Mutations in a minibinder against a predicted gammaproteobacterial thioesterase

The starting design is a 90-residue minibinder that lays its second strand along a strand of the target, a predicted thioesterase from Gammaproteobacteria. All structures and effects on binding described here are a prediction model's presumably reasonable estimates, and none has been measured.

Target sequence, possibly one domain of the protein: MSHVNECPIRVYIEDTDAGGIVFYANYLRFMERGRTEWLRDLNLQQGELLAQGVQLVVSRLECRYLRPAMLDDPLVVETSVTACQRTRITFTQRVLKDGECLCEGQVHVACISADTQRPMRLPDHFQAAVAPSA

Starting design: MKLIIEAEQKEGWILIRIYGDVGVLFEKNPIIHKYFKKLFKAKSDEEFERLMKEMFKELVEYFLKNGFDVEAFYEKIGEINRVTFKLKRR

Predicted complex (target, then binder):
Amino acid sequence: MSHVNECPIRVYIEDTDAGGIVFYANYLRFMERGRTEWLRDLNLQQGELLAQGVQLVVSRLECRYLRPAMLDDPLVVETSVTACQRTRITFTQRVLKDGECLCEGQVHVACISADTQRPMRLPDHFQAAVAPSA
Amino acid sequence: MKLIIEAEQKEGWILIRIYGDVGVLFEKNPIIHKYFKKLFKAKSDEEFERLMKEMFKELVEYFLKNGFDVEAFYEKIGEINRVTFKLKRR
């Protein structure tokens, strides 16, 4: 079974337009926090990866936008990994309000050398921790 | 710098695919937010397509105004509305 993280998000006024509707691009920011927390659950911190010259960068995003989120909504970002390859991780994420899905995303993340900005292999301990159980 | 946005109207929801420089450039773009709200309300394929074309035109003006040389085009591929931007900072 793949590990699942549930990351609580409170919608603040800075996340919304004048009508209290969350900027749709901010779902991407909420999902990024979810991925950060998912990795942290496995003792994998992106700050430490960056210090080692490793960056994780979104290369492709596919989203289903189902309903808007509003100011003050208590949201949960649900995050799991559905595929892990030598240079790429595929996250499947949902943004939930009270169990109802507002947005579903498939997020393709590339492993990049900070120095060269070219694809690189995930460190072995990272890949072992991230890979979903077959 | 390249950005591709594909949008497809589904029954009761919208499929969005984004390729390229997804992060910082588009998280804070008010034009995309304005049109995504309208796209959720579109009642027909014709209205959805019209809104995608309007968003495309406004985004071209936005990038030109914000210091980019812009090569851009809109295309409809089956049910998919695709807008493509190739941007070069002046």
């Amino acid at each position: 079974m793949s590990h699942v993280n549930e990351c609580p998000i409170r919608v603040y006024i800075e996340d919304t337009d004048a009508g209290g509707i969350v900027f749709y691009a901010n779902y991407l920011r909420f999902m990024e926090r979810g991925r950060t927390e998912w990795l942290r659950d496995l003792n994998l911190q992106q700050g430490e990866l960056l210090a080692q010259g490793v960056q994780l960068v979104v290369s492709r995003l596919e989203c289903r936008y189902l309903r808007p989120a509003m100011l003050d909504d208590p949201l949960v970002v649900e995050t799991s990994v559905t595929a892990c390859q030598r240079t790429r991780i595929t996250f499947t994420q949902r943004v939930l309000k009270d169990g109802e899905c507002l947005c579903e995303g498939q997020v393709h993340v590339a492993c990049i050398s900070a120095d060269t900005q070219r694809p690189m292999r995930l460190p072995d301990h990272f890949q072992a921790a991230v890979a979903p159980s077959a | 710098m390249k950005l591709i946005i594909e949008a497809e109207q589904k029954e009761g929801w919208i499929l969005i695919r984004i390729y390229g420089d997804v992060g910082v450039l588009f998280e804070k773009n008010p034009i995309i937010h304005k049109y995504f709200k309208k796209l959720f309300k579109a009642k027909s394929d014709e209205e959805f397509e019209r809104l995608m074309k309007e968003m495309f035109k406004e985004l071209v003006e936005y990038f030109l105004k914000n210091g980019f040389d812009v090569e851009a085009f809109y295309e409809k591929i089956g049910e998919i509305n695709r807008v493509t931007f190739k941007l070069k900072r002046r």

Binder I14, I16 and I18 form backbone hydrogen bonds with target Y65, C63 and L61, respectively. Between them, binder W13 lies against target R64 and L66, L15 against E62, and Y19 against R60. Binder R17 forms a salt bridge with target E62, close to the like charge of R60.

The binder's second helix covers an adjoining patch. Its H33 contacts target D17, F23 and Y24, F36 meets Y24, K37 pairs with D17 and touches I21, and F40 rests on Y65 and L66. From a loop, binder E27 forms a salt bridge with target R29.

All mutations are in the binder. Each candidate is made from and compared with the reference, the best design so far, which is initially the starting design.

(1) G20P with E27L lowers predicted affinity sharply. In the reference, G20 sits just past the second strand, grazing target V58 and S59, and E27 pairs with target R29. Proline restricts the backbone and has no amide hydrogen to donate, while leucine cannot form a salt bridge. Either could matter, but the model cannot place this candidate with confidence, so its contacts are unknown.

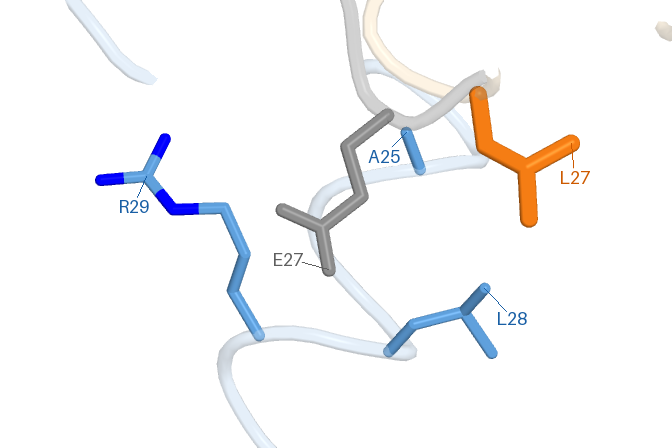
E27L near target A25, L28 and R29, with the old side chain in gray, the new one in orange and target residues in blue. Throughout, dashed lines are the polar contacts of just the one model drawn; the text follows the consensus of the predictions, so the two can differ.

(2) With G20E alone, computed binding goes down. A charged side chain replaces the flexible glycine beside target V58 and S59, and the binder's placement is again uncertain. No contact can be assigned to the glutamate, so the cause remains open, and the starting design stays the reference.

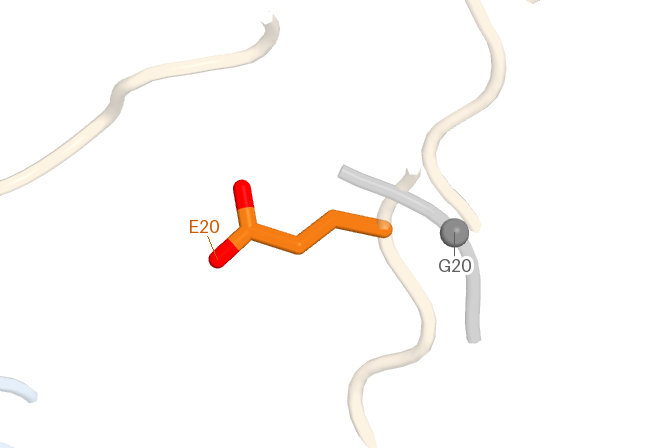
G20E, with the candidate laid onto the earlier design's pose and no target residue close enough to draw.

(3) Y19E leaves predicted affinity about the same. On the second strand, the tyrosine lies against target R60, whereas the glutamate only brushes S59 and R60. No salt bridge appears despite the opposite charges. The ring seems replaceable here, but the mutation brings no advantage and is not kept.

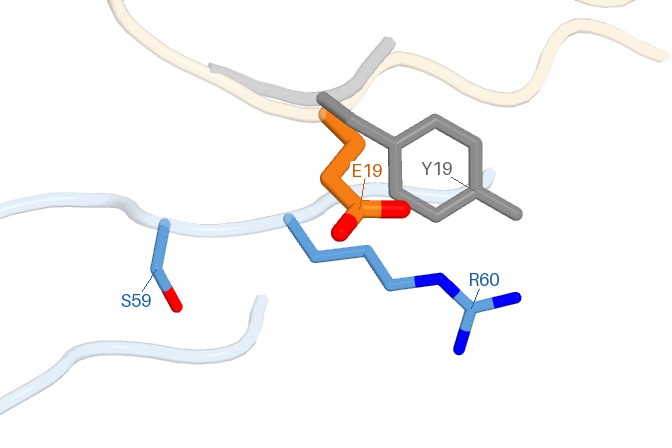
Y19E beside target S59 and R60.

(4) Q9R makes the design more likely to bind, by the model. Neither glutamine nor arginine at this loop position has lasting contact with the target. Elsewhere, binder I14 now nestles against target Y65 in addition to bonding with its backbone. The benefit may be indirect, perhaps through the setting of the nearby second strand. This candidate becomes the reference.

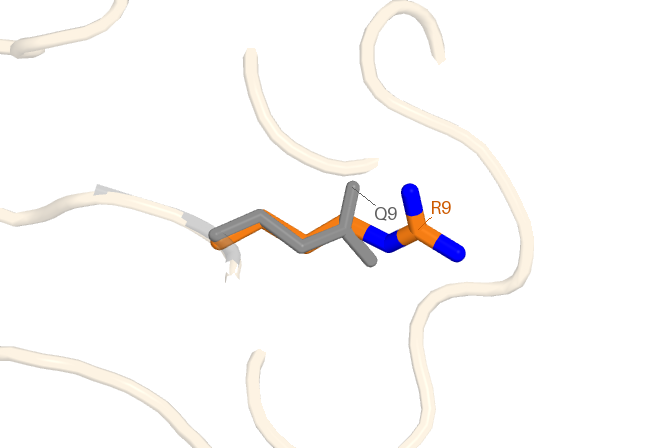
Q9R, with no target residue close enough to draw.

(5) Predicted affinity falls with I14R. The isoleucine both bonds to the backbone of target Y65 and lies against that residue, whereas the arginine scarcely reaches it. Binder W13 also leaves target R64, and the backbone bond that G20 makes to target S59 in this reference is lost, although F36 gains contact with Y65. A long, charged side chain appears to support the strand pairing less well than isoleucine, which favors strand geometry.

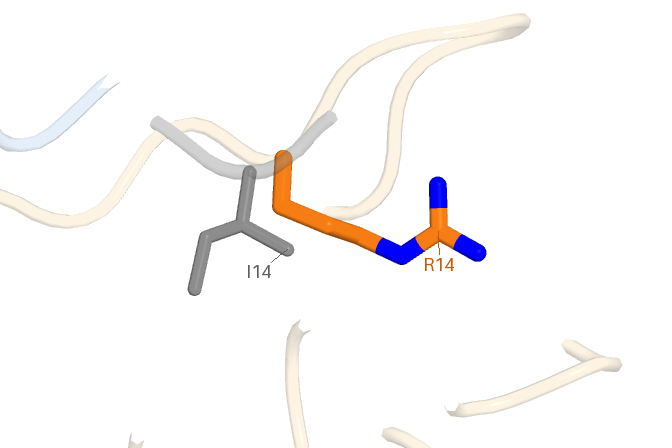
I14R, with the old binder laid onto the new pose and no target residue close enough to draw.

(6) Y19Q makes binding less likely, by the model. Glutamine still lies against target R60 but lacks the hydrogen bond that tyrosine makes to it in this reference. Binder H33 loses its hydrogen bonds to target D17 and the Y24 backbone, and I14 loses its close fit with Y65, while K37 and F40 gain contact with target F23 and Y24, respectively. Since glutamate was tolerated at position 19 with little contact, this wider rearrangement may matter more than the missing ring.

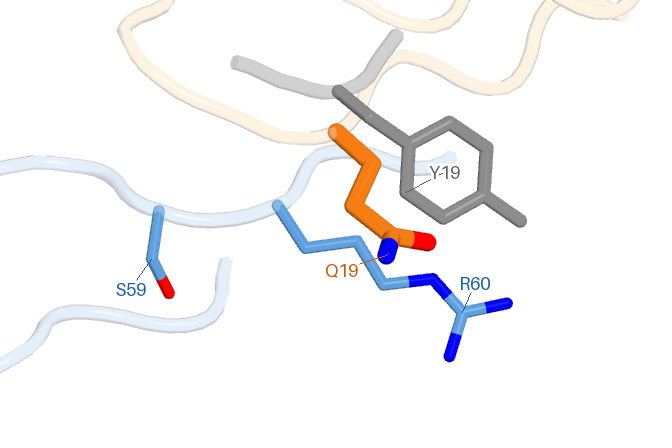
Y19Q beside target S59 and R60.

(7) For L15K with K28Q, computed binding goes down. On the strand, lysine keeps the leucine's contact with target E62 and adds a salt bridge. In the loop, binder K28 had bonded to the backbone of target E14, and the glutamine instead bonds to target N26 and touches R29. The new interactions look favorable, so the contacts do not explain the decline, and neither mutation can be singled out.

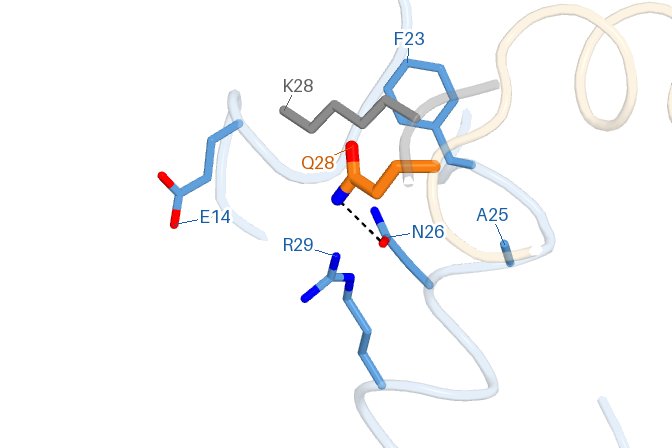
K28Q among target E14, F23, A25, N26 and R29.

(8) Predicted affinity rises with L25M. Leucine in the binder's first helix only skims target A25 and L28, whereas methionine settles against target Y24. The backbones of binder E27 and N29 gain hydrogen bonds to Y24, and binder V22 meets target S59. In exchange, G20 loses its bond to S59, and H33 its bond to the Y24 backbone. The flexible, unbranched methionine plausibly lets the neighboring loop fit better around the target tyrosine. L25M joins Q9R in the reference.

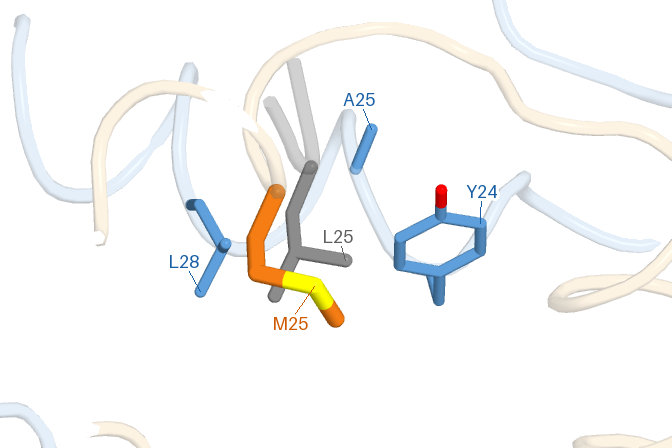
L25M near target Y24, A25 and L28.

(9) W13V with N29Y sends computed binding steeply down. Tryptophan covers target R64 and L66, but the much smaller valine keeps no regular contact. Tyrosine at loop position 29 retains the backbone bond to target Y24. Binder I14 loses its backbone bond to target Y65, M25 leaves Y24, and K28 releases target E14. Removing the broad indole ring may loosen this end of the strand, though the bulkier tyrosine could also contribute.

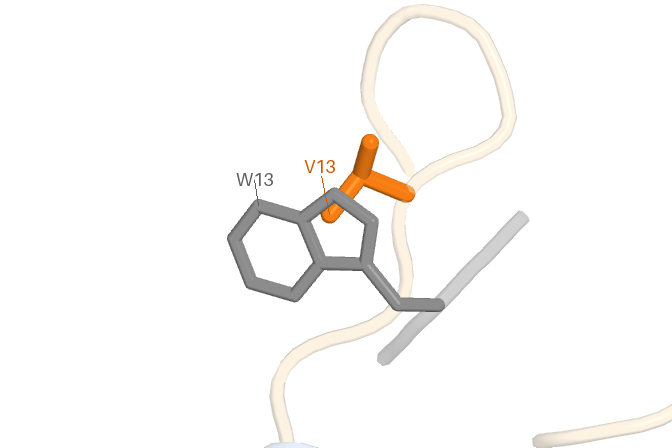
W13V, with the old binder laid onto the new pose and no target residue close enough to draw.

(10) I14N with E27L is far less likely to bind, by the model. Asparagine loses the backbone bond to target Y65 and stays only at the fringe of Y65 and L66. Leucine preserves position 27's backbone bond to target Y24. Binder V22, M25 and K28 lose their contacts with target S59, Y24 and E14, respectively, while L15 gains target R64 and H33 gains I21. The loosened strand recalls I14R, but E27L was also in candidate 1 and may share responsibility.

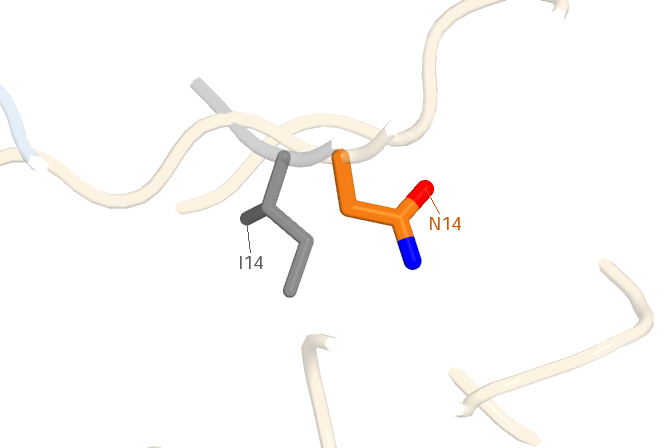
I14N, with the old binder laid onto the new pose and no target residue close enough to draw.

(11) I14E on its own causes a large fall in predicted affinity. The glutamate lies against target R64, and the backbone bond to Y65 is gone. Binder I16 also loses its backbone bond to target C63, while W13 and L15 part from target R64 and E62. Arginine, asparagine and glutamate have each displaced the pairing with Y65, which suggests that position 14 needs a nonpolar, strand-favoring side chain even though the bond itself involves only backbone atoms.

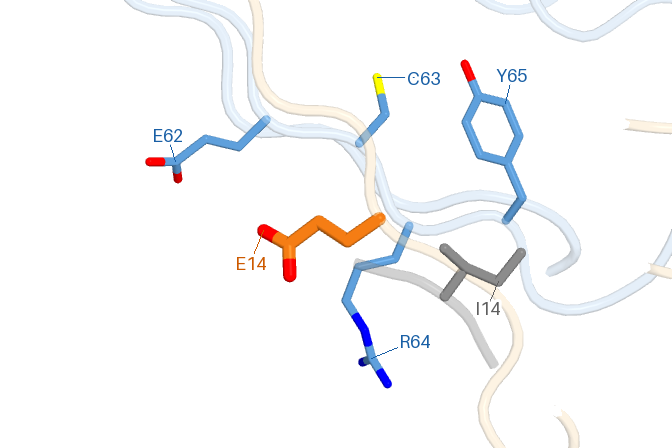
I14E alongside target E62, C63, R64 and Y65.

(12) Computed binding hardly moves with A72G. Both residues, in the binder's third strand, stay clear of the target. Binder F36 loses contact with target Y65 at no evident cost, and the reference is unchanged.

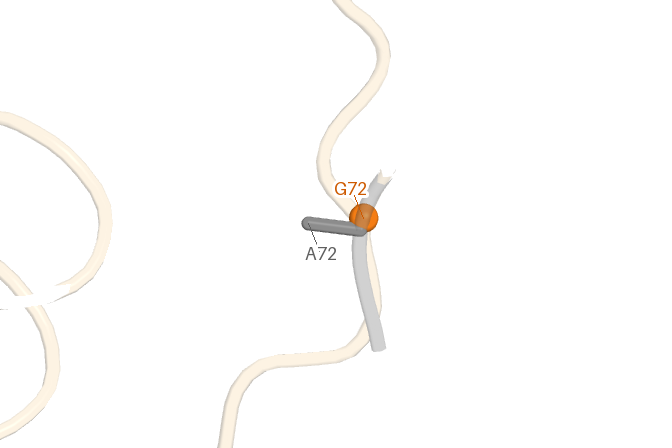
A72G, with no target residue close enough to draw.

(13) With E8S and F48L together, predicted affinity rises. These positions, in the binder's first strand and third helix, have no persistent target contact before or after. Binder L15 gains contact with target R64, I16 meets target Y24, and G20 regains its backbone bond to target S59, while K28 loses its bond to target E14. A subtle adjustment of the binder's fold may seat the second strand better, but the contributions cannot be separated. Both mutations enter the reference.

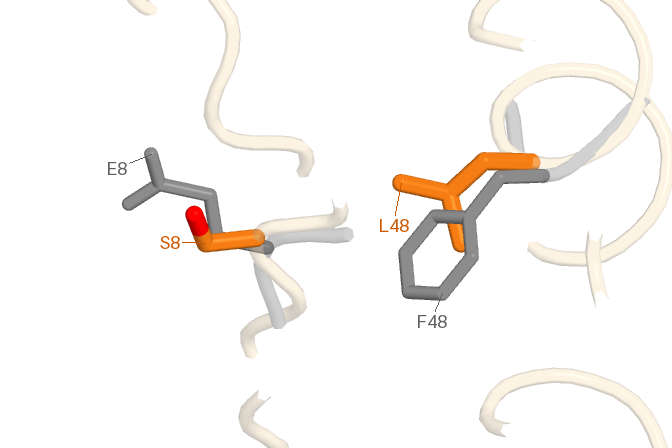
E8S and F48L, with the old binder laid onto the new pose and no target residue close enough to draw.

(14) I14L with F36W makes binding much less likely, by the model. Leucine keeps the backbone bond to target Y65. In the second helix, phenylalanine contacts target Y24 and Y65, and tryptophan extends this to I21, Y27 and P68, while binder F40 loses target R67 and P68. The larger ring may crowd out its neighbor despite touching more of the target. Leucine also favors strands less than isoleucine does, so either mutation could be responsible.

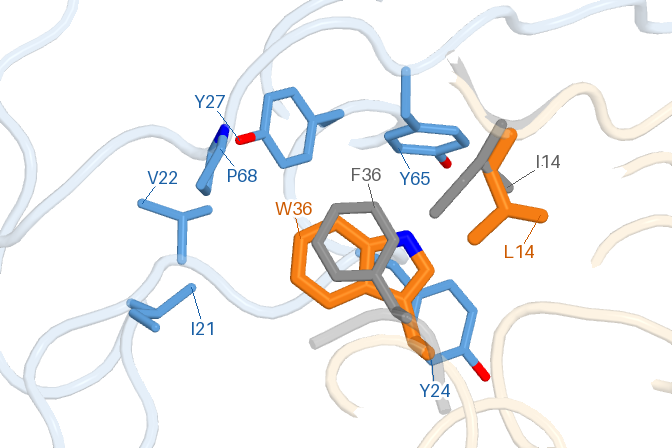
F36W and I14L, with target I21, V22, Y24, Y27, Y65 and P68.

(15) Y19T with G20E leaves computed binding essentially level. Threonine maintains contact with target R60, and glutamate keeps the backbone bond to target S59. G20E was unfavorable in the starting design, so its effect evidently depends on context, perhaps on the adjacent threonine or the mutations retained since. The pair is not carried forward.

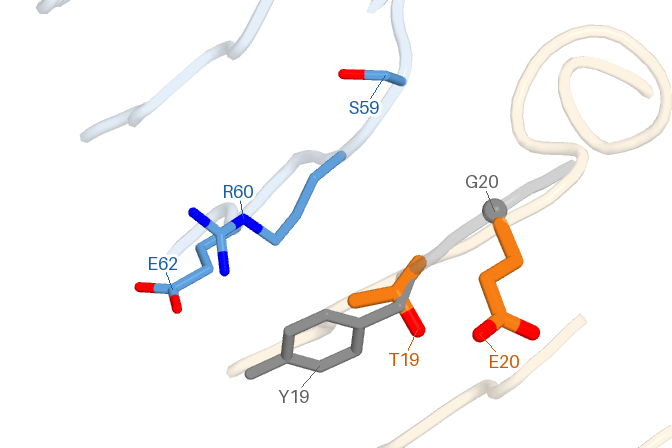
Y19T and G20E beside target S59, R60 and E62.

(16) Predicted affinity drops sharply with N81E. Position 81, in the binder's fourth strand, is away from the target with either side chain, yet the strand pairing changes. Binder I16 replaces I14 as the backbone partner of target Y65 and leaves target Y24. Binder W13 moves from target R64 to R67, and R17 now meets R64. This suggests that the strand has slipped by about two residues, although the contacts do not show how the new charge would cause that.

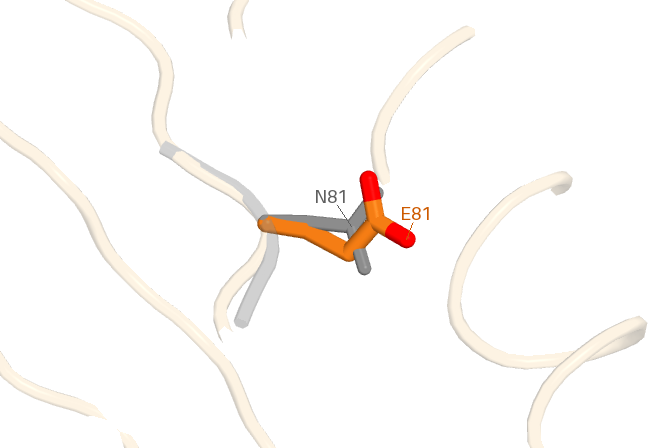
N81E, with no target residue close enough to draw.

(17) L15T with L64E is about as likely to bind as the reference, by the model. Leucine 15 lies against target R64, whereas threonine hydrogen-bonds to it and touches target E62. Binder position 64, in the third helix, remains out of contact, and binder R17 loses its salt bridge to target E62. The gains and losses may offset each other, and neither mutation is kept.

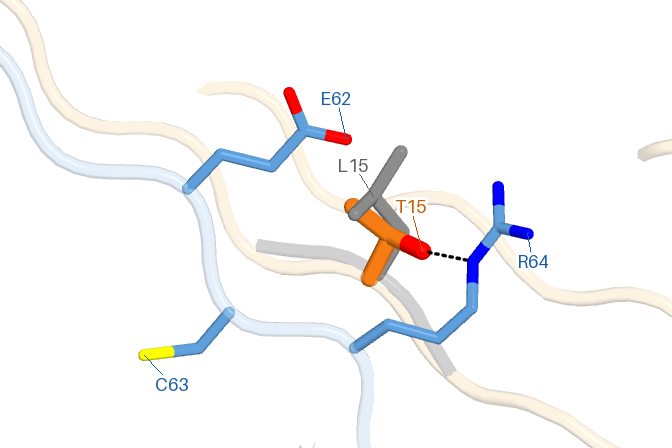
L15T beside target E62, C63 and R64.

The best design is candidate 13, which carries E8S, Q9R, L25M and F48L. Its predicted affinity is far above that of the starting design, and its interface is modelled with confidence.

Final design: MKLIIEASRKEGWILIRIYGDVGVMFEKNPIIHKYFKKLFKAKSDEELERLMKEMFKELVEYFLKNGFDVEAFYEKIGEINRVTFKLKRR

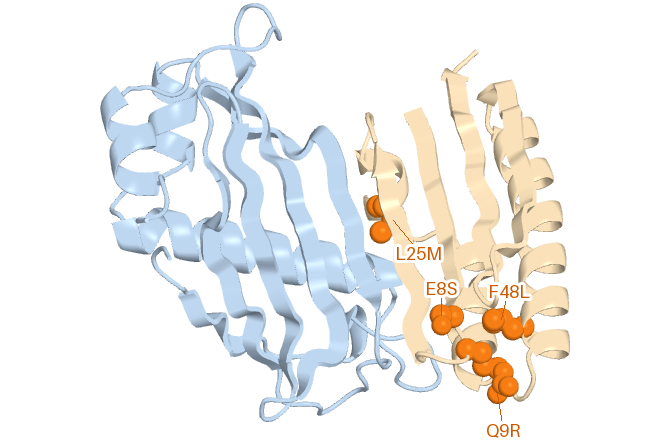
The whole final complex, with the target in pale blue, the binder in pale orange and the side chains that differ from the start as orange spheres.

For this target, the predictions favor a strand held in register, with binder I14, I16, I18 and G20 bonded to the backbones of target Y65, C63, L61 and S59. They favor isoleucine at position 14 and, less certainly, a large aromatic at 13 over target R64. Positions 15 and 19 can accept threonine, at least in the combinations tried, and binder R17 complements target E62, though that salt bridge may be dispensable.

Beside the strand, the preferred designs surround target Y24 with nonpolar side chains, including binder I16, I32 and F36, and with backbone bonds from E27 and N29. Methionine is favored over leucine at 25, although its direct contact is not evident in the final model. Binder F40 covers target Y65 to P68, while H33 and K37 supply a hydrogen-bonding partner and a positive charge for target D17.

The predictions argue against polar or charged residues at binder position 14, glutamine at 19 and glutamate at 81. G20P, E27L, W13V and F36W warrant caution, though each was tried only alongside another mutation. An extra salt bridge or a wider contact does not ensure better computed binding, and positions away from the interface can move it in either direction, apparently by changing how the paired strand sits.